Antibody variants against large ribosomal subunit protein uL22

The target is bacterial large ribosomal subunit protein uL22.

Target sequence: MMIVKAEGKFLRITPPKVRQVMDLIRNKDVIEAEAILLNLNKRSKEYLIKILQSAISNAKIKGFNPEQLYISKIICNVGPAWKRFKAAAFGRAAPIKKRTAHIRIELDLKTH

Starting antibody Fv, numbered sequentially along each chain: VH: QVQLQESGPGLVKPSETLSLTCTVSGFSVSDNQWHWVRQAPGKGLEWLGVIRSDGRTYYNTPFTSRLTISVDTSKNQFSLKLSSVTAADTAVYYCAREFYSYFDHWGQGTLVTVSS VL: EIVLTQSPDFQSVTPKEKVTITCRASQSVYSSLHWYQQKPDQSPKLLIKHATQLASGIPSRFSGSGSGTDFTLTINSLEAEDAATYYCQQGYFLPYTFGQGTKLEIK

The two are predicted to dock like this:
């Protein structure tokens, strides 16, 4: 059970790349997690920052103080892959695969 | 216009169960965090417990075996039950609404005396 | 559990004087420290939220300061109606706790 959640679906990033960043913030206080993400120099952090900020906003609407919250659950599921084409030798198109991810962040109250 | 009102018996015999109800108007009981706080005569405020909007409860350590907080959404009320009371449980009992970790609305308080 | 220790326990003050009350937390509560006023036979009333923010309808002579572990409630130019008991409360994590209270009387 959680107080609030936020999700990002069909994100244009591979699950392994985003999971590396997720491990840094799992079970962290919301304040600490936000600071960690802001100081990262990785593209994947932008997706997590947006989702975390959305979860914080959802908590504020319900009357919770962000300082009392922590990331109780963070999940990354594989989304559908998108096929694209790019130019290749001899005027041909080469297929490329663009993977996606679904990310969920859940927040809950600290009890310790 | 938000209003919280405690109700229940003002006298309870030792070893019995203290039971109070807080009637809420102006807010939905299911959308908020609701607390019980008590104050023994001449003493400070003591936090007892909370029922959260998701129905989970958390009770202060001394009361974990004796305290039950519950919600009745049809009457827009939440309740306190404290079992096996003694004279030490004599206090004014307040219900309160939490907002952003502080209590912005309080009931008027009701004195409960534990006596033979 | 976070213990809040207020100082002083009791103070007798002349009207128009400045009053300060402190609250010290046993560990950091960041800005999740709130102040209440309680007059005899009344419910507590919120004065200051989140260490520094004045609650709605509270006179500007009240102010709060501090963060982390050390917090202060200030009453600039005390009024007669300010005679009451004052409590700090932390809302950083459960269980929420209150300071022991500071009783303020008018000379």
């Amino acid at each position: 059970m959680m107080i609030v959640k936020a999700e990002g679906k069909f994100l244009r990033i591979t699950p392994p790349k985003v999971r590396q960043v997720m491990d840094l913030i799992r079970n962290k206080d919301v304040i600490e997690a936000e600071a960690i993400l802001l100081n990262l120099n990785k593209r994947s952090k932008e997706y997590l920052i947006k989702i975390l900020q959305s979860a914080i906003s959802n908590a504020k609407i319900k009357g919770f103080n962000p300082e009392q919250l922590y990331i109780s659950k963070i999940i990354c599921n594989v989304g559908p892959a998108w096929k694209r084409f790019k130019a290749a030798a001899f005027g041909r198109a080469a297929p490329i695969k663009k993977r996606t991810a679904h990310i969920r962040i859940e927040l809950d109250l600290k009890t310790h | 216009q938000v209003q919280l009102q405690e109700s229940g018996p003002g006298l309870v015999k030792p070893s019995e169960t203290l039971s109070l109800t807080c009637t809420v108007s102006g807010f939905s009981v299911s959308d908020n965090q609701w607390h019980w706080v008590r104050q023994a005569p001449g003493k400070g405020l003591e936090w007892l417990g909370v029922i959260r909007s998701d129905g989970r409860t958390y009770y202060n350590t001394p009361f974990t075996s004796r305290l039950t907080i519950s919600v009745d959404t049809s009457k827009n009320q939440f309740s306190l039950k404290l079992s096996s009371v003694t004279a030490a449980d004599t206090a004014v009992y307040y219900c309160a609404r939490e907002f952003y970790s502080y209590f912005d609305h309080w009931g008027q308080g009701t004195l409960v005396t534990v006596s033979s | 559990e976070i213990v809040l220790t207020q100082s002083p326990d009791f103070q007798s003050v002349t009207p128009k004087e400045k009053v300060t009350i402190t609250c010290r937390a046993s560990q950091s509560v960041y800005s999740s420290l709130h102040w209440y006023q309680q007059k005899p036979d009344q419910s507590p009333k919120l004065l200051i939220k989140h260490a520094t923010q004045l609650a709605s309808g509270i006179p500007s002579r009240f102010s709060g300061s501090g963060s982390g572990t050390d917090f202060t409630l200030t009453i600039n130019s005390l009024e007669a109606e300010d005679a009451a008991t004052y409590y700090c409360q932390q809302g950083y994590f459960l269980p929420y706790t209150f300071g022991q209270g500071t009783k303020l009387e008018i000379k």

Every structure and outcome here comes from computation, and no affinity has been measured.

Step 1. What happens when light-chain Tyr96→Asp puts an acid in place of an aromatic ring in CDR-L3?

Result: The change is predicted to impair binding. Neither the starting design nor the variant can be placed reliably on the target, so contacts offer no explanation. The starting design remains the reference, the best design so far, on which each new change is made and against which it is judged.

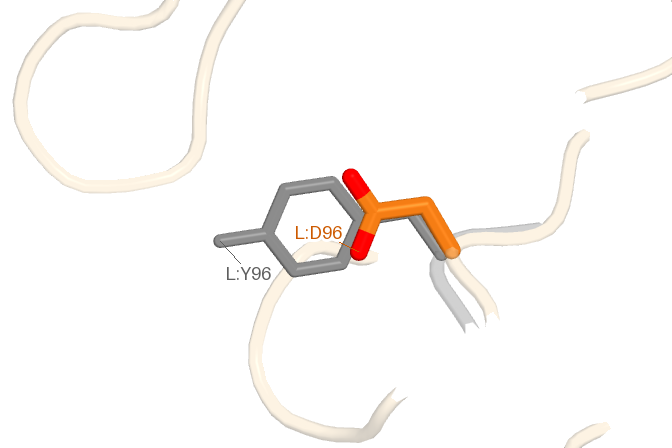
Light-chain Tyr96→Asp, with the old binder laid onto the new pose, shows the old side chain in gray and the new in orange, while target residues, blue in other close-ups, are too distant to be drawn. These views use one predicted model apiece and draw its polar contacts as dashes; the text counts only contacts that most of the models share.

Step 2. How does heavy-chain Arg52→His, in CDR-H2, compare?

Result: It is predicted to diminish binding. Histidine is shorter than arginine and mostly uncharged, but with both poses uncertain we cannot say whether either difference matters. The reference stands.

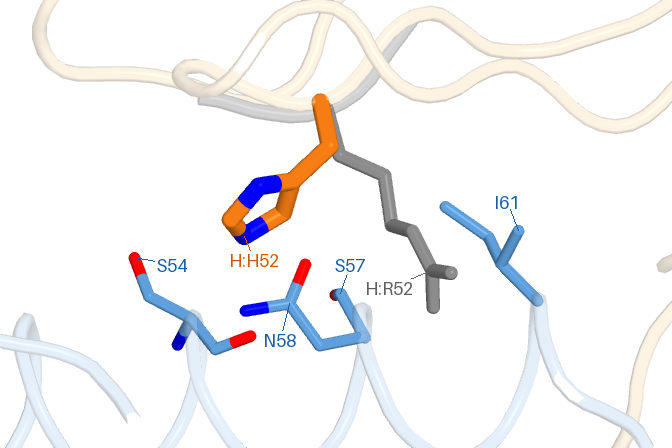
Heavy-chain Arg52→His, with the old binder laid onto the new pose, is shown with target Ser54, Ser57, Asn58 and Ile61.

Step 3. What about light-chain Tyr30→Arg, which adds a positive charge to CDR-L1?

Result: This is predicted to boost binding greatly, and the variant becomes the reference. The model now settles on a definite pose, in which the arginine forms a salt bridge with target Asp29 and rests against target Ile31 and Glu67. A long, positive side chain plausibly suits this acidic patch well enough to offset the like charge of nearby target Lys110.

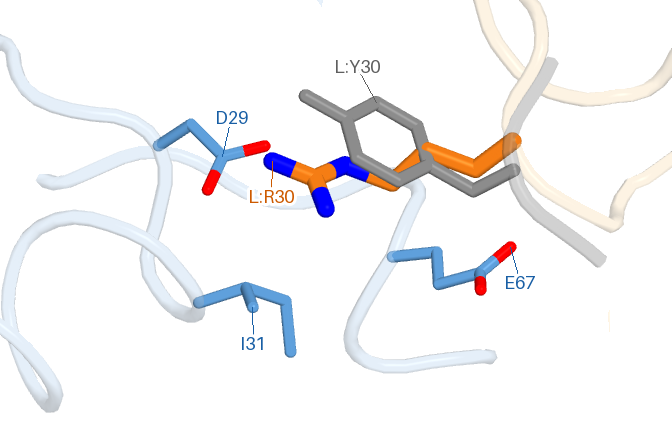
Light-chain Tyr30→Arg is shown with target Asp29, Ile31 and Glu67.

Step 4. What would you expect from light-chain Tyr92→Asp in CDR-L3?

Result: The change is predicted to impair binding severely and is set aside. The tyrosine hydrogen-bonds to target Asp29 and Lys110 and lies against target Glu67 and Lys110, whereas the variant has no dependable pose. Aspartate probably lacks the reach for these contacts, and it would bring a negative charge toward the target's acids.

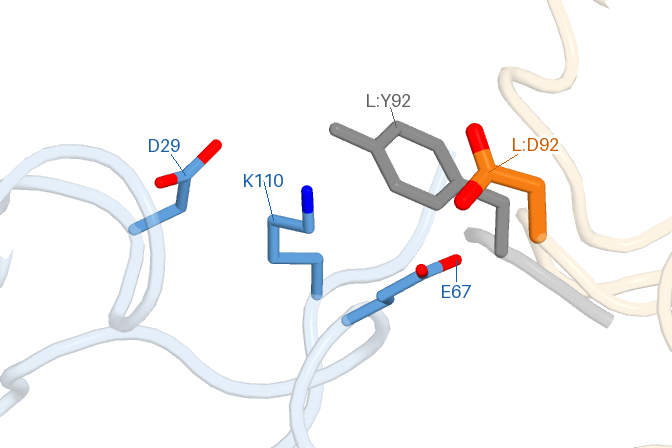
Light-chain Tyr92→Asp is shown with target Asp29, Glu67 and Lys110.

Step 5. What does heavy-chain Ser101→Asn do in CDR-H3?

Result: Predicted binding is essentially unchanged. Serine only grazes target Asn65 and Gln68, and the larger asparagine fits against both, but light-chain Ser32 loses its hydrogen bond to target Asn65. The gain and loss may cancel. The reference keeps serine.

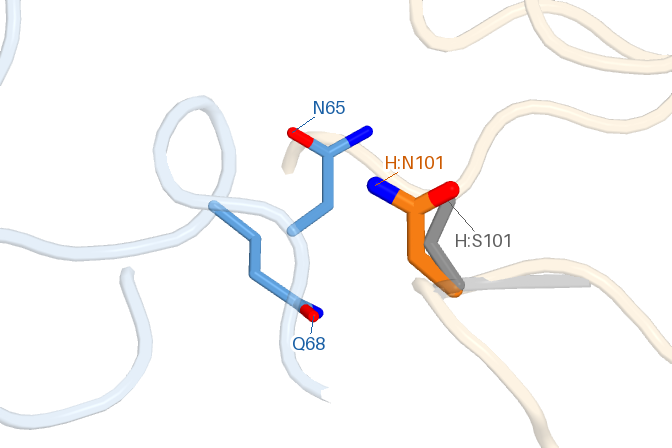
Heavy-chain Ser101→Asn is shown with target Asn65 and Gln68.

Step 6. And the same substitution in CDR-L1, light-chain Ser31→Asn?

Result: Here it is predicted to diminish binding, so serine stays. Serine hydrogen-bonds to target Glu67 through both its backbone and its side chain, while asparagine keeps only the backbone bond. The short hydroxyl seems better placed to meet the carboxylate than the longer amide.

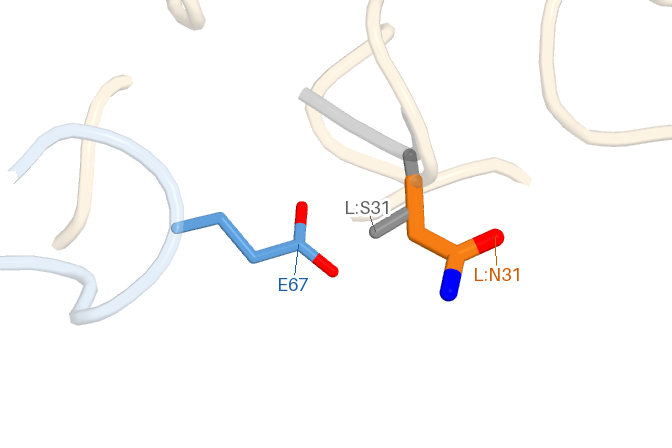
Light-chain Ser31→Asn is shown with target Glu67.

Step 7. How does CDR-L3 respond to light-chain Phe93→Pro?

Result: Proline is predicted to impair binding sharply and is not kept. Phenylalanine lies against target Lys110, Thr111 and His112, and proline gives up the Thr111 contact. Hydrogen bonds also vanish between light-chain Gln27 and target His112, and between light-chain Tyr92 and target Lys110. Light-chain Arg30 is no longer near that lysine's like charge, but any relief appears insufficient. Proline's constrained backbone may disturb the loop and its neighbors.

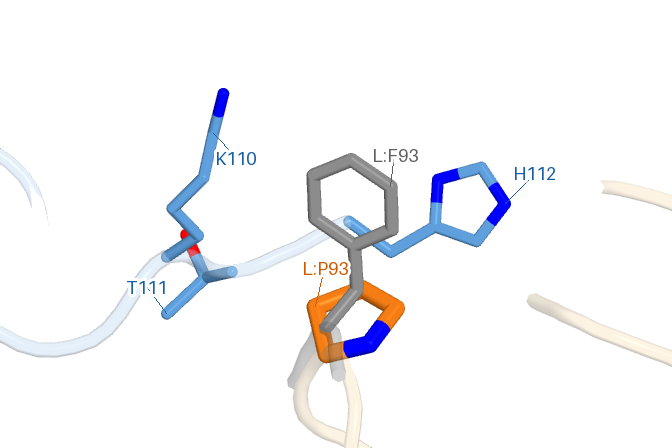
Light-chain Phe93→Pro is shown with target Lys110, Thr111 and His112.

Step 8. What follows from heavy-chain Gln33→Asp in CDR-H1?

Result: It is predicted to diminish binding greatly, and the reference holds. Glutamine leans on target Phe64, but with aspartate the antibody's placement becomes uncertain. A shorter, charged side chain that is costly to strip of water is likely a poor partner for that nonpolar ring.

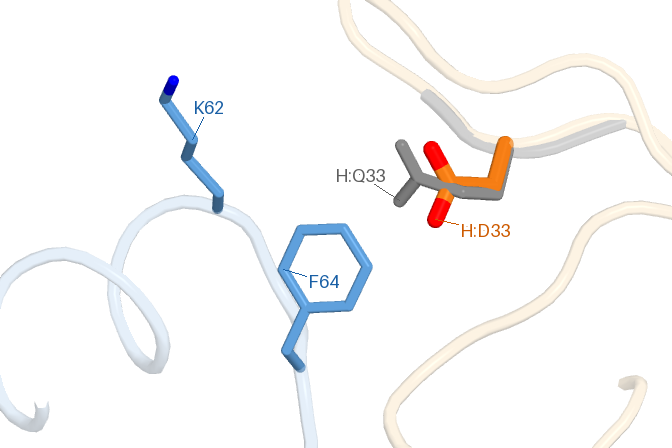
Heavy-chain Gln33→Asp, with the variant laid onto the earlier design's pose, is shown with target Lys62 and Phe64.

Step 9. Back in CDR-H2, how does heavy-chain Arg52→Leu fare?

Result: Leucine is predicted to improve binding and joins light-chain Arg30 in the reference. Heavy-chain Arg52 forms a salt bridge with target Asp108 and touches target Leu109, and leucine retains only the Leu109 contact. The contacts alone do not explain the gain. One possibility is that a nonpolar partner for Leu109 is worth more than a salt bridge whose charges must shed water to form.

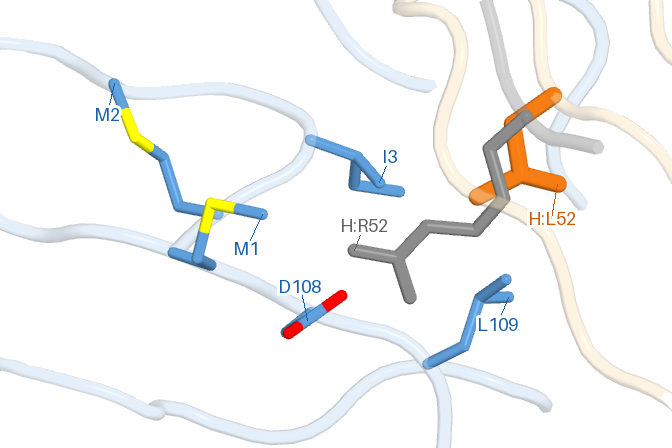
Heavy-chain Arg52→Leu is shown with target Met1, Met2, Ile3, Asp108 and Leu109.

Step 10. What is the effect of light-chain Leu94→Gly in CDR-L3?

Result: The change is predicted to impair binding, and leucine is retained. Leucine nestles against target Leu109 and Thr111 while its backbone hydrogen-bonds to the backbones of target Lys110 and His112. Glycine merely brushes Thr111 and His112. Light-chain Glu1 and Gln27 also lose hydrogen bonds to target His112, and target Asn65 loses its contact with light-chain His50 while gaining a hydrogen bond from heavy-chain Ser101. The leucine probably helps hold the backbones in register, which flexible glycine does less well.

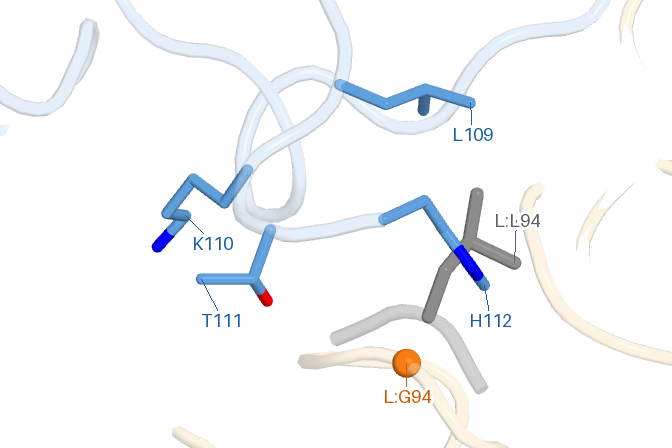
Light-chain Leu94→Gly is shown with target Leu109, Lys110, Thr111 and His112.

Step 11. What happens with heavy-chain Tyr58→Ser, which exchanges one hydroxyl-bearing residue for another in CDR-H2?

Result: Serine is predicted to diminish binding steeply and is not carried forward. Tyrosine presses against target Thr111, and without it no reliable pose emerges. The ring's reach and surface, more than its hydroxyl, appear to be what counts.

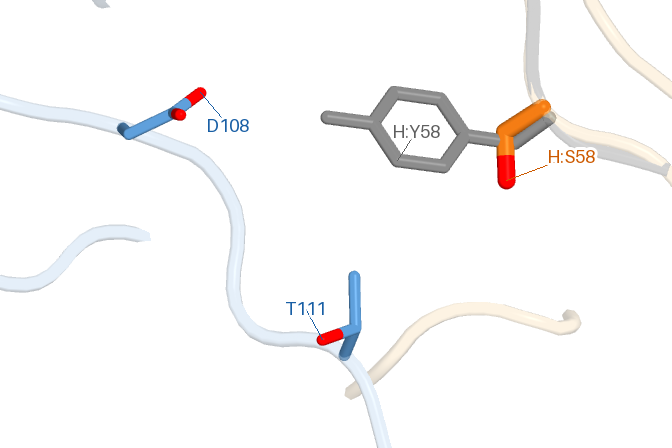
Heavy-chain Tyr58→Ser, with the variant laid onto the earlier design's pose, is shown with target Asp108 and Thr111.

Step 12. Where does heavy-chain Leu52→Ala, in the same loop, fall?

Result: It is predicted to impair binding severely, so the reference keeps leucine. Leucine contacts target Leu109, while the alanine variant cannot be positioned with confidence. Being nonpolar seems insufficient here, and the side chain probably must also reach Leu109, as both leucine and arginine do.

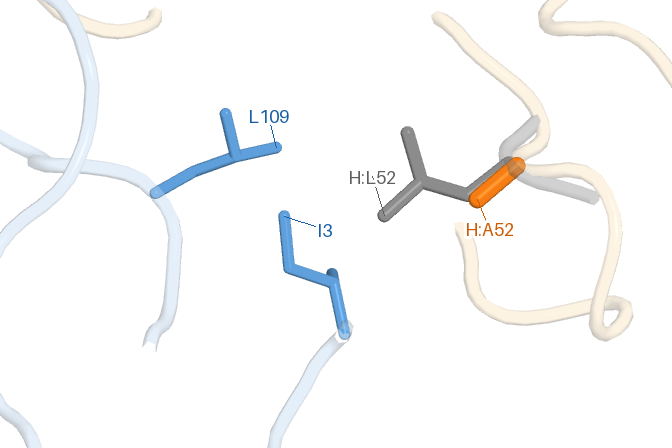
Heavy-chain Leu52→Ala, with the variant laid onto the earlier design's pose, is shown with target Ile3 and Leu109.

Step 13. With heavy-chain Leu52 in place, what does light-chain Arg30→Tyr do in CDR-L1?

Result: Returning to tyrosine is predicted to diminish binding greatly, and arginine stays. Tyrosine still rests on target Ile31 and Glu67 and avoids the like charge at target Lys110, but the salt bridge to target Asp29 is gone. Light-chain Glu1 and Gln27 lose their hydrogen bonds to target His112, and light-chain Leu94 parts from target Leu109. Since the local packing survives, the salt bridge is the likeliest source of arginine's advantage.

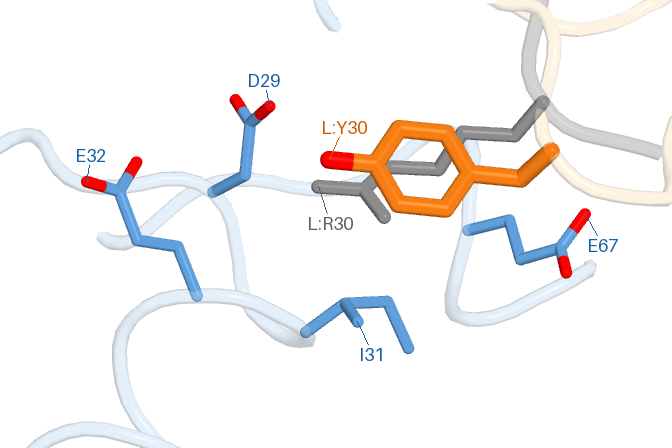
Light-chain Arg30→Tyr is shown with target Asp29, Ile31, Glu32 and Glu67.

Step 14. What do you expect of light-chain Phe93→Arg in CDR-L3?

Result: The change is predicted to boost binding and enters the reference. Going into this step, phenylalanine contacts target Lys110 and His112. Arginine instead lies along target Lys110 and Thr111 and hydrogen-bonds to the Thr111 backbone, although light-chain Gln27 loses its bond to target His112. Arginine may succeed by combining a long stem for packing with a polar tip, without constraining the backbone as proline does.

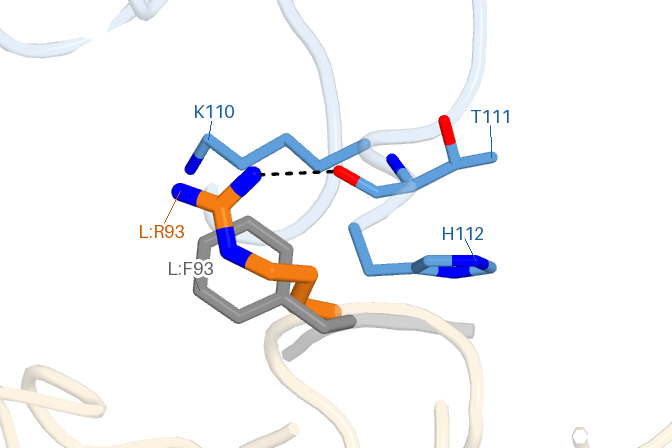
Light-chain Phe93→Arg is shown with target Lys110, Thr111 and His112.

Step 15. How does heavy-chain Tyr100→Asn play out in CDR-H3?

Result: Predicted binding stays about level, and the reference is unchanged. Tyrosine contacts target Lys60, Gly63, Phe64 and Asn65, hydrogen-bonds to the Lys60 backbone, and makes a backbone-to-backbone hydrogen bond with Gly63. Asparagine keeps only that last bond. New contacts may compensate, as heavy-chain Phe99 now touches target Gly63 and heavy-chain Ser101 hydrogen-bonds to target Asn65.

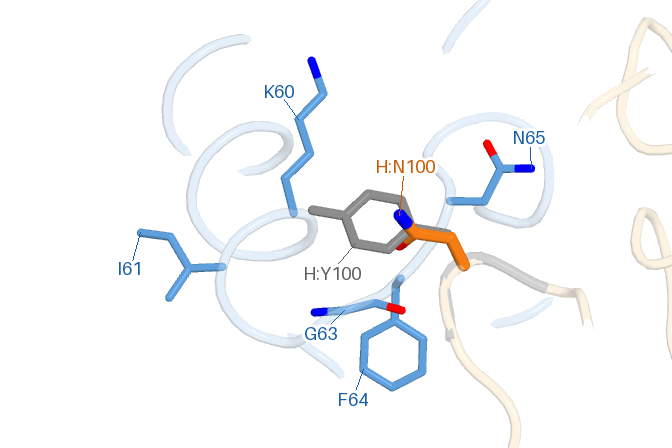
Heavy-chain Tyr100→Asn is shown with target Lys60, Ile61, Gly63, Phe64 and Asn65.

Step 16. What does heavy-chain Ser101→Asn do now that the reference carries heavy-chain Leu52 and light-chain Arg93?

Result: Again it is predicted to leave binding much the same, and serine remains. Asparagine turns glancing contacts with target Asn65 and Gln68 into closer packing, and light-chain Arg30 is no longer close to the like charge of target Lys110. However, target Asn65 loses its hydrogen bond with light-chain Ser32 and its contact with light-chain His50, so the trade looks even.

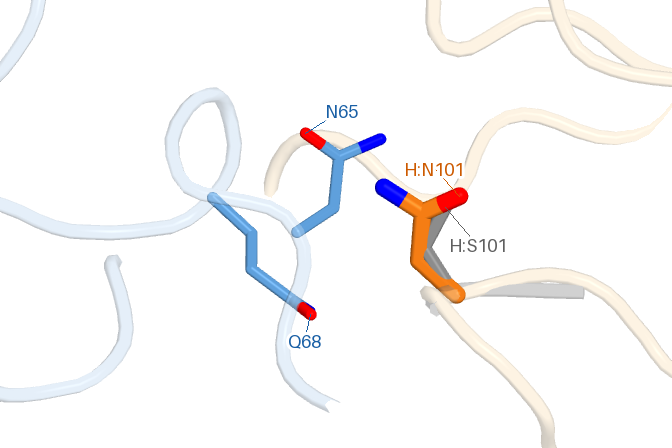
Heavy-chain Ser101→Asn is shown beside target Asn65 and Gln68.

Step 17. What about a positive charge in CDR-H3, through heavy-chain Tyr100→Lys?

Result: It makes little difference to predicted binding, and the reference keeps tyrosine. Lysine preserves the packing against target Lys60, Gly63, Phe64 and Asn65 and the backbone bond with Gly63. The hydrogen bond to the Lys60 backbone is lost, while heavy-chain Phe99 gains contact with target Gly63. Tyrosine, asparagine and lysine fare alike, which suggests that their shared backbone bond matters more than the side chain.

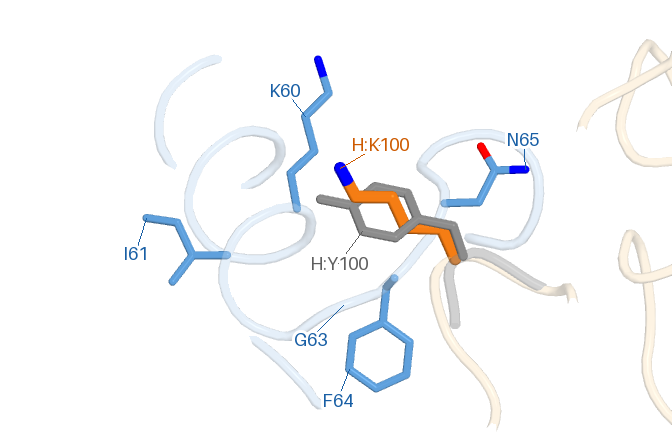
Heavy-chain Tyr100→Lys is shown with target Lys60, Ile61, Gly63, Phe64 and Asn65.

The best design of the series carries light-chain Tyr30→Arg, heavy-chain Arg52→Leu and light-chain Phe93→Arg. Together these changes are predicted to improve binding greatly over the start, and the interface is modelled with confidence.

Final sequence: VH: QVQLQESGPGLVKPSETLSLTCTVSGFSVSDNQWHWVRQAPGKGLEWLGVILSDGRTYYNTPFTSRLTISVDTSKNQFSLKLSSVTAADTAVYYCAREFYSYFDHWGQGTLVTVSS VL: EIVLTQSPDFQSVTPKEKVTITCRASQSVRSSLHWYQQKPDQSPKLLIKHATQLASGIPSRFSGSGSGTDFTLTINSLEAEDAATYYCQQGYRLPYTFGQGTKLEIK

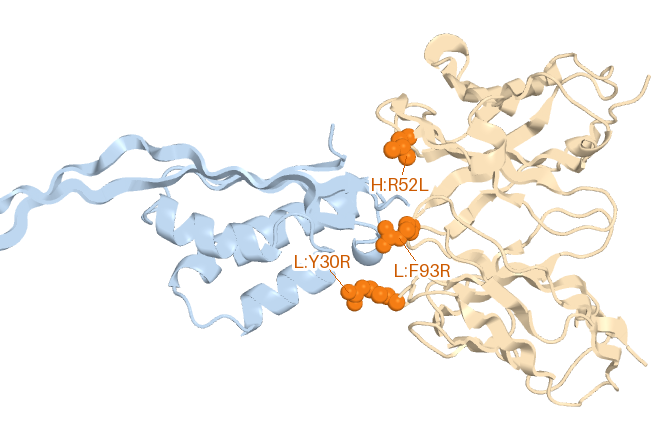
The whole final complex is shown with the target in pale blue, the binder in pale orange and the side chains that differ from the start as orange spheres.

So what does this target want from a binder? At the acidic patch of target Asp29 and Glu67, the predictions favor a long positive side chain at light-chain 30, a small hydroxyl at light-chain 31 and tyrosine at light-chain 92. Along target Leu109 to His112, they favor arginine at light-chain 93 for packing and hydrogen bonding, leucine at light-chain 94 with its backbone paired to the target's, a leucine-sized nonpolar group at heavy-chain 52 and tyrosine's ring at heavy-chain 58. Beside target Phe64, they prefer neutral glutamine to aspartate at heavy-chain 33. Heavy-chain 100 and 101 tolerate the alternatives tried without benefiting from them.

The predictions argue against aspartate at light-chain 92 and, with no structural explanation, at light-chain 96. They also disfavor proline at light-chain 93, giving up the salt bridge to target Asp29, and trimming the packing side chains at light-chain 94, heavy-chain 52 or heavy-chain 58 to very small residues.